# Fitting a nanobody to a MarR family regulator

Greasy side chains, charges and a short strand of backbone lie close together at this site, and a binder must give each something in exchange for the water it displaces. The target is a MarR family winged helix-turn-helix transcriptional regulator from Desulfogranum. All structures and outcomes here are computed, and none is measured.

Target sequence: MQRESQEQARYIFKVGKMVQHHIFSTFARLETETEGGGGPLELSVSQFKLLMTVRHQGEITVKELAEKLNVSPPSVSVMVDKLVDRSLLTRDRSKQDRRKVVIRVSPDEKACLDAMEEKVLHVFTQLLEDVGPEIAQKWEEVLTKVEQVLQPVQNGEYSEKTKGEFREQ

Starting nanobody: QVKLQESGGGLVQPGGSLRLSCASSVPLSRGFYEGWYRQAPGKQRELVAGIFLVSLIVYADSVKGRFTISRDDAKNTVFLQMNSLTTEDTAVYYCNALVDDDDDIEPYWGQGTQVTVSS

Structure prediction before any mutation:
Amino acid sequence: MQRESQEQARYIFKVGKMVQHHIFSTFARLETETEGGGGPLELSVSQFKLLMTVRHQGEITVKELAEKLNVSPPSVSVMVDKLVDRSLLTRDRSKQDRRKVVIRVSPDEKACLDAMEEKVLHVFTQLLEDVGPEIAQKWEEVLTKVEQVLQPVQNGEYSEKTKGEFREQ
Amino acid sequence: QVKLQESGGGLVQPGGSLRLSCASSVPLSRGFYEGWYRQAPGKQRELVAGIFLVSLIVYADSVKGRFTISRDDAKNTVFLQMNSLTTEDTAVYYCNALVDDDDDIEPYWGQGTQVTVSS
Repeated sequence: MQRESQEQARYIFKVGKMVQHHIFSTFARLETETEGGGGPLELSVSQFKLLMTVRHQGEITVKELAEKLNVSPPSVSVMVDKLVDRSLLTRDRSKQDRRKVVIRVSPDEKACLDAMEEKVLHVFTQLLEDVGPEIAQKWEEVLTKVEQVLQPVQNGEYSEKTKGEFREQ
Repeated sequence: QVKLQESGGGLVQPGGSLRLSCASSVPLSRGFYEGWYRQAPGKQRELVAGIFLVSLIVYADSVKGRFTISRDDAKNTVFLQMNSLTTEDTAVYYCNALVDDDDDIEPYWGQGTQVTVSS
């Protein structure tokens, strides 16, 4: 019984890596066959974190952005200026409070980021088509259950003391 | 056995340049995940430059504008061009990349190459 569970876990892990490999290979082939829309997006780590934070929020003030990134508002403002100069972000007055300036991802860059996401989704769509709709549905059902198990909010059965006690070193 | 081999490290004066190479014995991921990390004495390993999802290149804040990552798919090789070096760039540099090993895709690390920037 326990040996079967270990073998099952090893198999699930192995196939998970095979899926990742398939995604990598297919995505690379799609990039080669399609004329990519422009050159690579080159960012520093700080620029990348700031850009993705703005993208996830939709719009955000410099003060709010500084709080989320745990850096000073002047540092954020300087970085935002650099990204505005590159046409990656825009500064606009808030429609709700015209004394406030909000930061958004520029429309062209948002479209570029959305297109990258669509390419990744396309790879998954192809895989789902290859396994067929019946298997694809079972796969989604399995993943839905796994997601439920991994979400701690609904599973507050275990003690926080137990979870927080890690061996030192 | 899949193997990544770094080369091109060495001793260089401040302001100088070096070009690191990471050669793979099997196909690389062709820009899906290929990168360079470094570890200075007493510090944690940090990303220097990475190519992600073919279309995204990310550089550490301290090297952007001075370092350039690139790849040559025909040679299964990733490069790091390092210009305007300072003593703060002294570290062991590691290649980390996803490689396609028949049955498996995993990130592999090279053994590292020393870069020393000193007068």

Numbering is sequential along each chain, rather than by an antibody scheme. Target residues are labelled as such, and all others belong to the nanobody, whose binding loops are CDR1, CDR2 and CDR3. Each round is compared with the working design, the best so far.

## Round 1

Problem: What does tyrosine in place of Ile57, in CDR2, do?

Solution: Predicted affinity is about unchanged, so isoleucine stays. Both residues rest against target Pro40 and Glu42 and form backbone hydrogen bonds with target Leu41 and Leu43. A new hydrogen bond from Asp100 to target His21 brings no net gain.

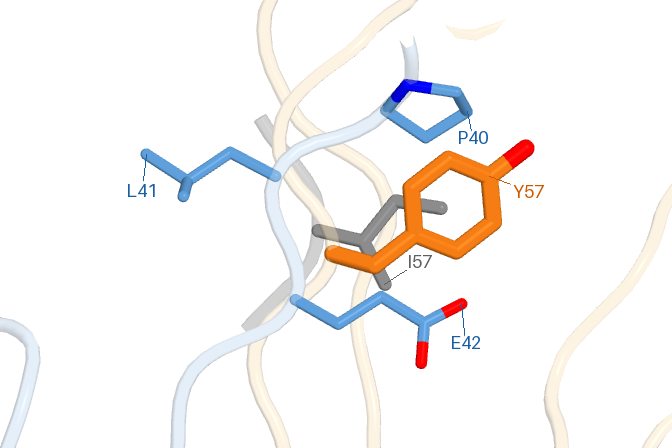
Tyrosine (orange) in place of Ile57 (gray), with target Pro40, Leu41 and Glu42 (blue). Only one of the repeated predictions is pictured each time, with dashes for its possible hydrogen bonds; the description keeps to bonds found in a majority of the models.

## Round 2

Problem: How does glycine in place of Leu56, in CDR2, fare?

Solution: Predicted affinity is far lower, and no reliable pose emerges. Leucine lies against target Leu41 and Phe48. Glycine removes that hydrophobic contact and probably loosens the backbone too.

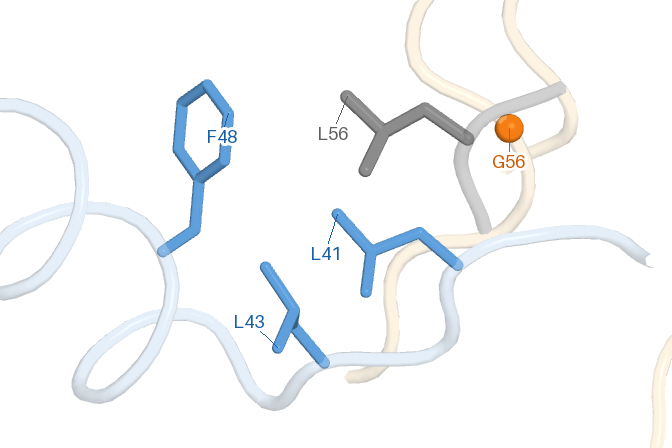
Glycine in place of Leu56, overlaid on the earlier pose, with target Leu41, Leu43 and Phe48.

## Round 3

Problem: What follows from arginine in place of Tyr59, in CDR2?

Solution: The modelled interface deteriorates sharply, leaving the pose uncertain. Tyrosine leans on target Glu42 while its backbone bonds to target Leu43 and Val45. Arginine could in principle pair with the glutamate, but a flexible, charged chain apparently cannot replace the ring.

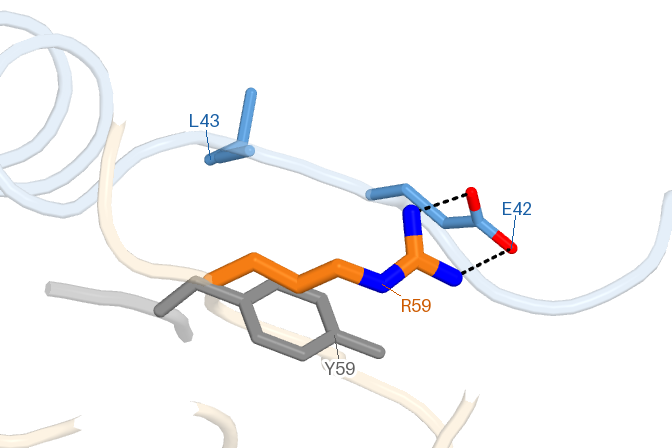
Arginine in place of Tyr59, with target Glu42 and Leu43.

## Round 4

Problem: What about alanine in place of Phe32, in CDR1?

Solution: This is a better predicted binder and becomes the working design. Phenylalanine contacts target Phe24 and Phe27, alanine only the former. Meanwhile Leu53 reaches target Phe24, Leu98 target His21 and Ile105 target Met18, although Asp104 loses its salt bridge to target Lys17. Removing the ring may let neighbouring residues settle closer.

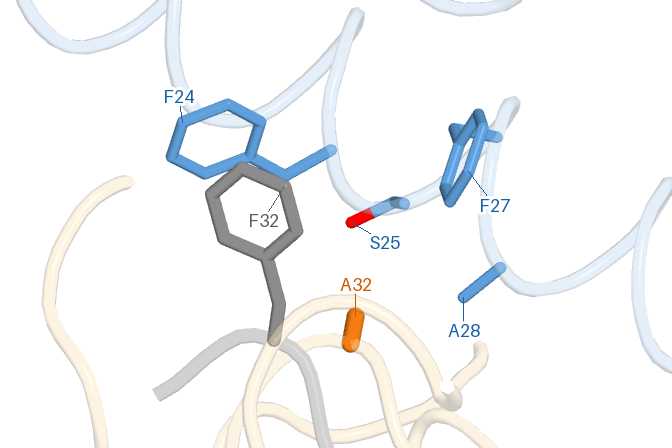
Alanine in place of Phe32, with target Phe24, Phe27 and Ala28.

## Round 5

Problem: What comes of phenylalanine in place of Gly31, in CDR1?

Solution: The variant is a much poorer predicted binder, with no dependable placement. Glycine only grazes target Ala28, so lost contacts explain little. The loop may need a shape that glycine alone adopts easily.

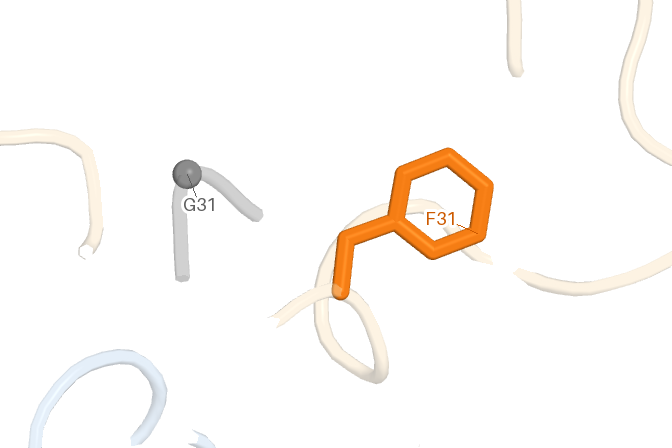
Phenylalanine in place of Gly31, overlaid on the earlier pose, with no target residue near enough to draw.

## Round 6

Problem: How does aspartate in place of Val54, in CDR2, compare?

Solution: Predicted affinity is lower. Valine sits against target Ala28 and Glu31, whereas aspartate merely brushes target Pro40, perhaps repelled by the glutamate. Tyr59 and Leu98 also lose side-chain contacts.

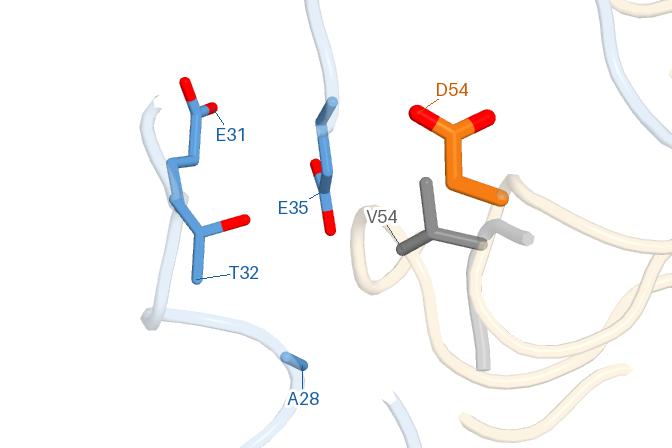
Aspartate in place of Val54, with target Ala28, Glu31 and Thr32.

## Round 7

Problem: What happens with aspartate in place of Ile57?

Solution: Predicted affinity is much lower, and the pose is unresolved. Isoleucine covers target Pro40 and Glu42. Aspartate offers little nonpolar surface and would put like charges together, plausibly upsetting the adjacent backbone pairing.

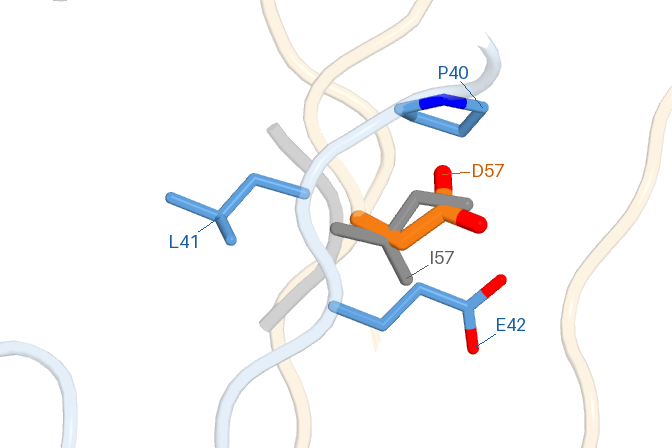
Aspartate in place of Ile57, overlaid on the earlier pose, with target Pro40, Leu41 and Glu42.

## Round 8

Problem: What is the effect of asparagine in place of Leu53, in CDR2?

Solution: The modelled interface deteriorates greatly. Leucine meets target Phe24 and Phe27, while asparagine meets target Phe27 and Ala28. Val54 loses its hold on the helix, and Leu98 leaves target His21. A polar amide seems ill suited to this aromatic patch.

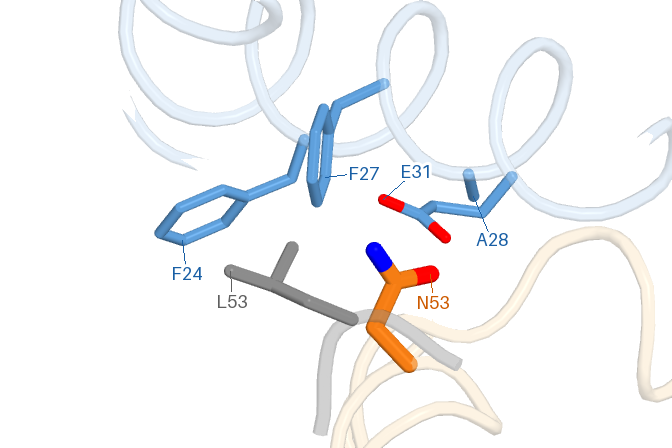
Asparagine in place of Leu53, with target Phe24, Phe27 and Ala28.

## Round 9

Problem: With Ala32 present, what does tyrosine in place of Ile57 do?

Solution: Predicted affinity stays level, and isoleucine is retained. Tyrosine makes the same contacts along target Pro40 to Leu43, though Val58 slips off target Phe48 and Tyr59 off target Glu42. The position appears to have room for a ring.

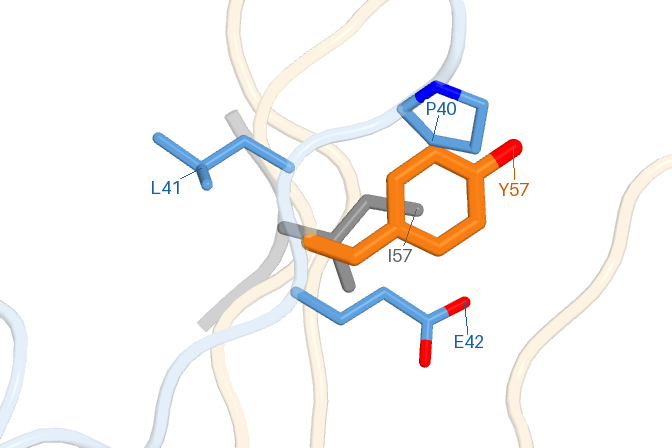
Tyrosine in place of Ile57, with target Pro40, Leu41 and Glu42.

## Round 10

Problem: How does serine in place of Leu53 fare?

Solution: It gives a poorer predicted binder. Serine trades contact with target Phe24 and Phe27 for a hydrogen bond to target Glu31. Pro107 gains target His21, but Val54 leaves target Ala28 and Glu106 loses its salt bridge to target Lys17. As with asparagine, polarity seems a poor exchange for hydrophobic packing.

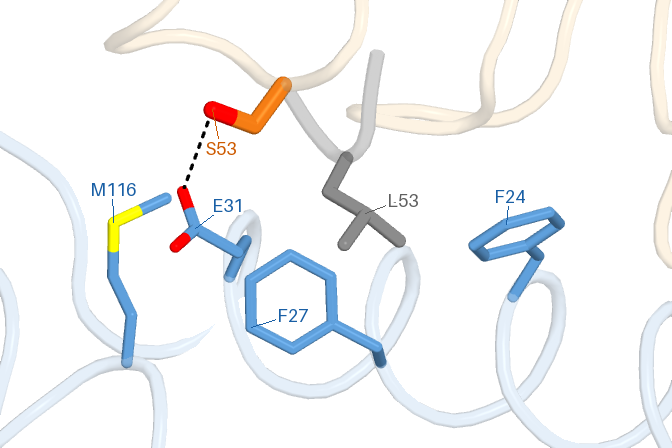
Serine in place of Leu53, with target Phe24, Phe27 and Glu31.

## Round 11

Problem: What about valine in place of Ile57?

Solution: Predicted affinity is lower. The partners along target Pro40 to Leu43 are unchanged, so they do not explain the drop. Since tyrosine is tolerated and aspartate is not, the position may want an uncharged side chain larger than valine.

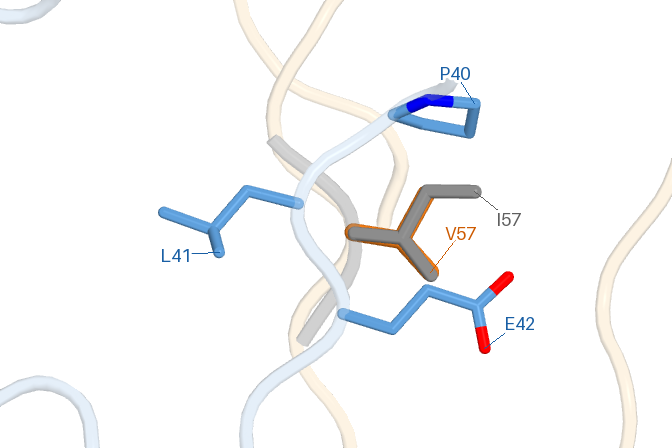
Valine in place of Ile57, with target Pro40, Leu41 and Glu42.

## Round 12

Problem: What follows from isoleucine in place of Ala32?

Solution: The modelled interface holds about steady, and alanine stays. Isoleucine keeps target Phe24 and adds target Ser25, while Ile105 picks up target His21. Moderate aliphatic bulk apparently fits more easily than the original ring.

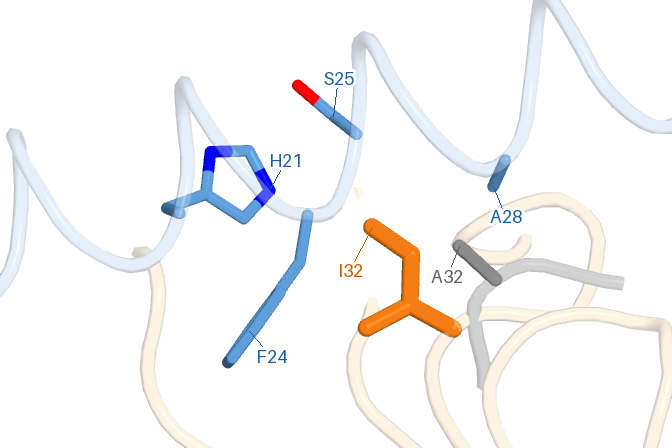
Isoleucine in place of Ala32, with target His21, Phe24 and Ser25.

## Round 13

Problem: What does tryptophan in place of Asp100, in CDR3, do?

Solution: The modelled interface deteriorates. Aspartate only skims target Arg29, whereas tryptophan lies on target Gln20, His21 and Phe24. However, Leu98 loses target His21, Ile105 target Met18, and Glu106 its salt bridge to target Lys17. The large ring probably displaces the rest of the loop.

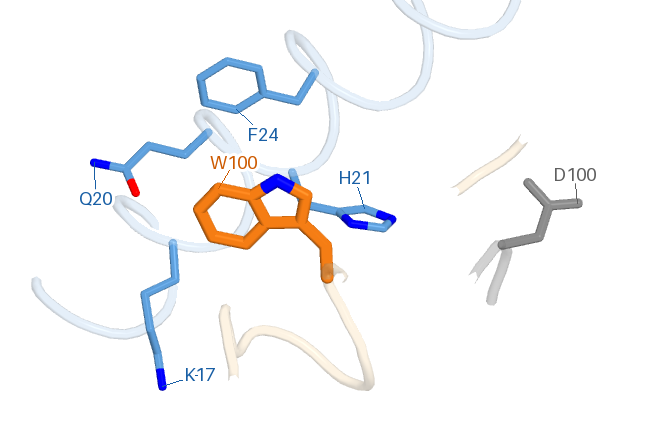
Tryptophan in place of Asp100, with the earlier binder overlaid on the new pose, beside target Gln20, His21 and Phe24.

## Round 14

Problem: What comes of glycine in place of Ser55, in CDR2?

Solution: Predicted affinity is far lower, with no trustworthy pose. Serine bonds to target Leu41 through its backbone. Glycine has the same backbone groups, but may be too flexible to hold them in register.

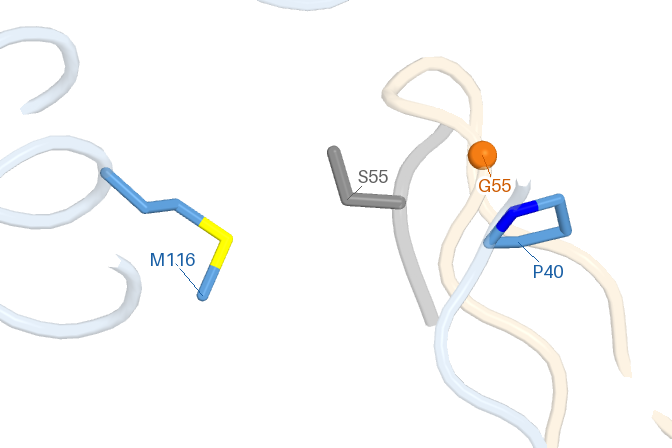
Glycine in place of Ser55, overlaid on the earlier pose, with target Pro40 and Met116.

## Round 15

Problem: What comes of arginine in place of Ser55?

Solution: The modelled interface improves greatly, and the substitution joins the working design. Arginine keeps the backbone bond to target Leu41, lies along target Gly39 to Leu41, hydrogen-bonds to the backbone of target Gly39 and forms a salt bridge with target Glu109. Its reach and charge likely outweigh Ile57 leaving target Pro40 and Tyr59 leaving target Glu42.

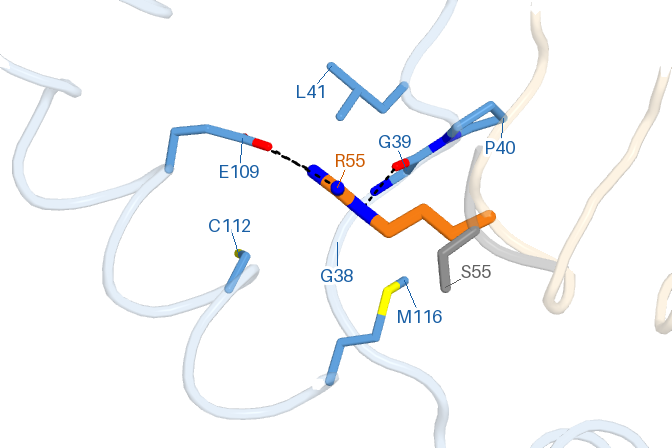
Arginine in place of Ser55, with target Gly39, Pro40, Leu41 and Glu109.

## Round 16

Problem: How does lysine in place of Leu98, in CDR3, compare?

Solution: It is a poorer predicted binder. Leucine nestles against target His21, which lysine scarcely reaches, perhaps because its charge prefers water. Arg55 also loses its salt bridge and some packing, suggesting a wider shift.

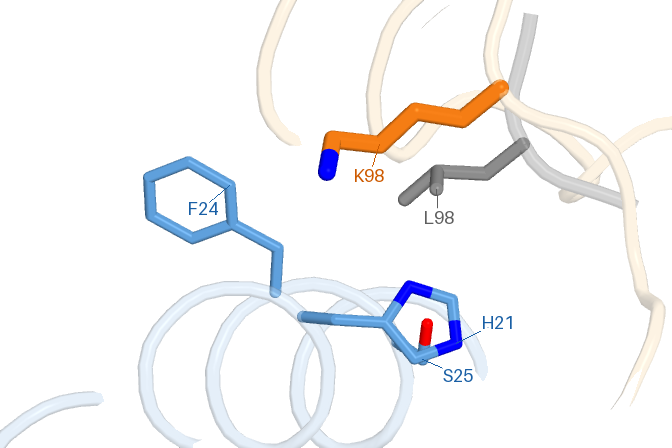
Lysine in place of Leu98, with target His21, Phe24 and Ser25.

## Round 17

Problem: What happens with tryptophan in place of Tyr59?

Solution: Predicted affinity is lower. Tryptophan keeps the backbone bonds and adds packing on target Leu43 and Ser44. Yet framework Lys64 loses target Leu43, framework Asp61 its bond to the backbone of target Val45, and Arg55 its packing on target Leu41. The bigger ring may crowd its neighbours.

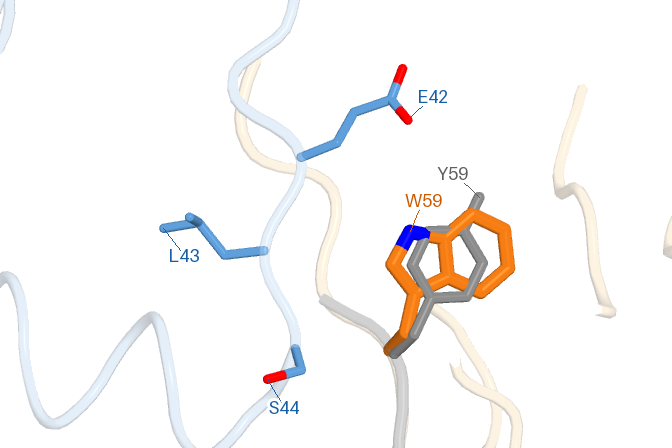
Tryptophan in place of Tyr59, with target Glu42, Leu43 and Ser44.

## What the target wants

The best design carries alanine in place of Phe32 and arginine in place of Ser55. It is a far better predicted binder than the start, with a confidently modelled interface.

Final nanobody: QVKLQESGGGLVQPGGSLRLSCASSVPLSRGAYEGWYRQAPGKQRELVAGIFLVRLIVYADSVKGRFTISRDDAKNTVFLQMNSLTTEDTAVYYCNALVDDDDDIEPYWGQGTQVTVSS

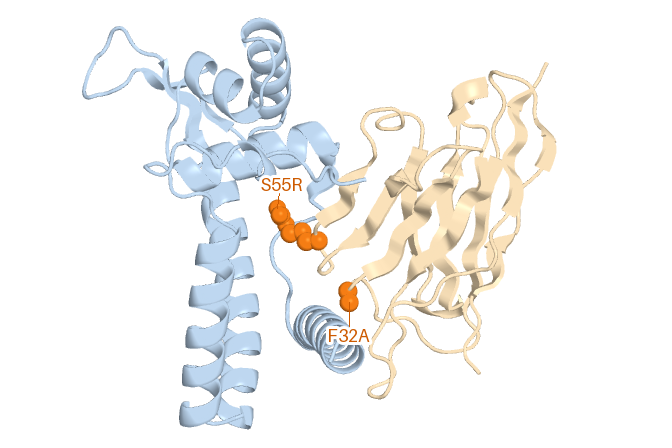
The final complex, with the target pale blue, the nanobody pale orange and the changed side chains as orange spheres.

The predictions favor a CDR2 whose backbone, at positions 55, 57 and 59, pairs with target Leu41, Leu43 and Val45. Its preferred side chains are arginine at 55, reaching target Glu109, leucine at 56, isoleucine or tyrosine at 57, and tyrosine at 59. Framework Asp61, never varied, bonds to target Ser44 and Ser46.

Against the helix, they favor hydrophobic Leu53, Val54 and Leu98, alanine or isoleucine at 32, and glycine kept at 31. In CDR3, Asp100 and Asp102 meet target Arg29, and Glu106 meets target Lys17.

They disfavor glycine at 55 or 56, aspartate at 54 or 57, valine at 57, polar or charged residues at 53 or 98, arginine or tryptophan at 59, and large rings at 31, 32 or 100.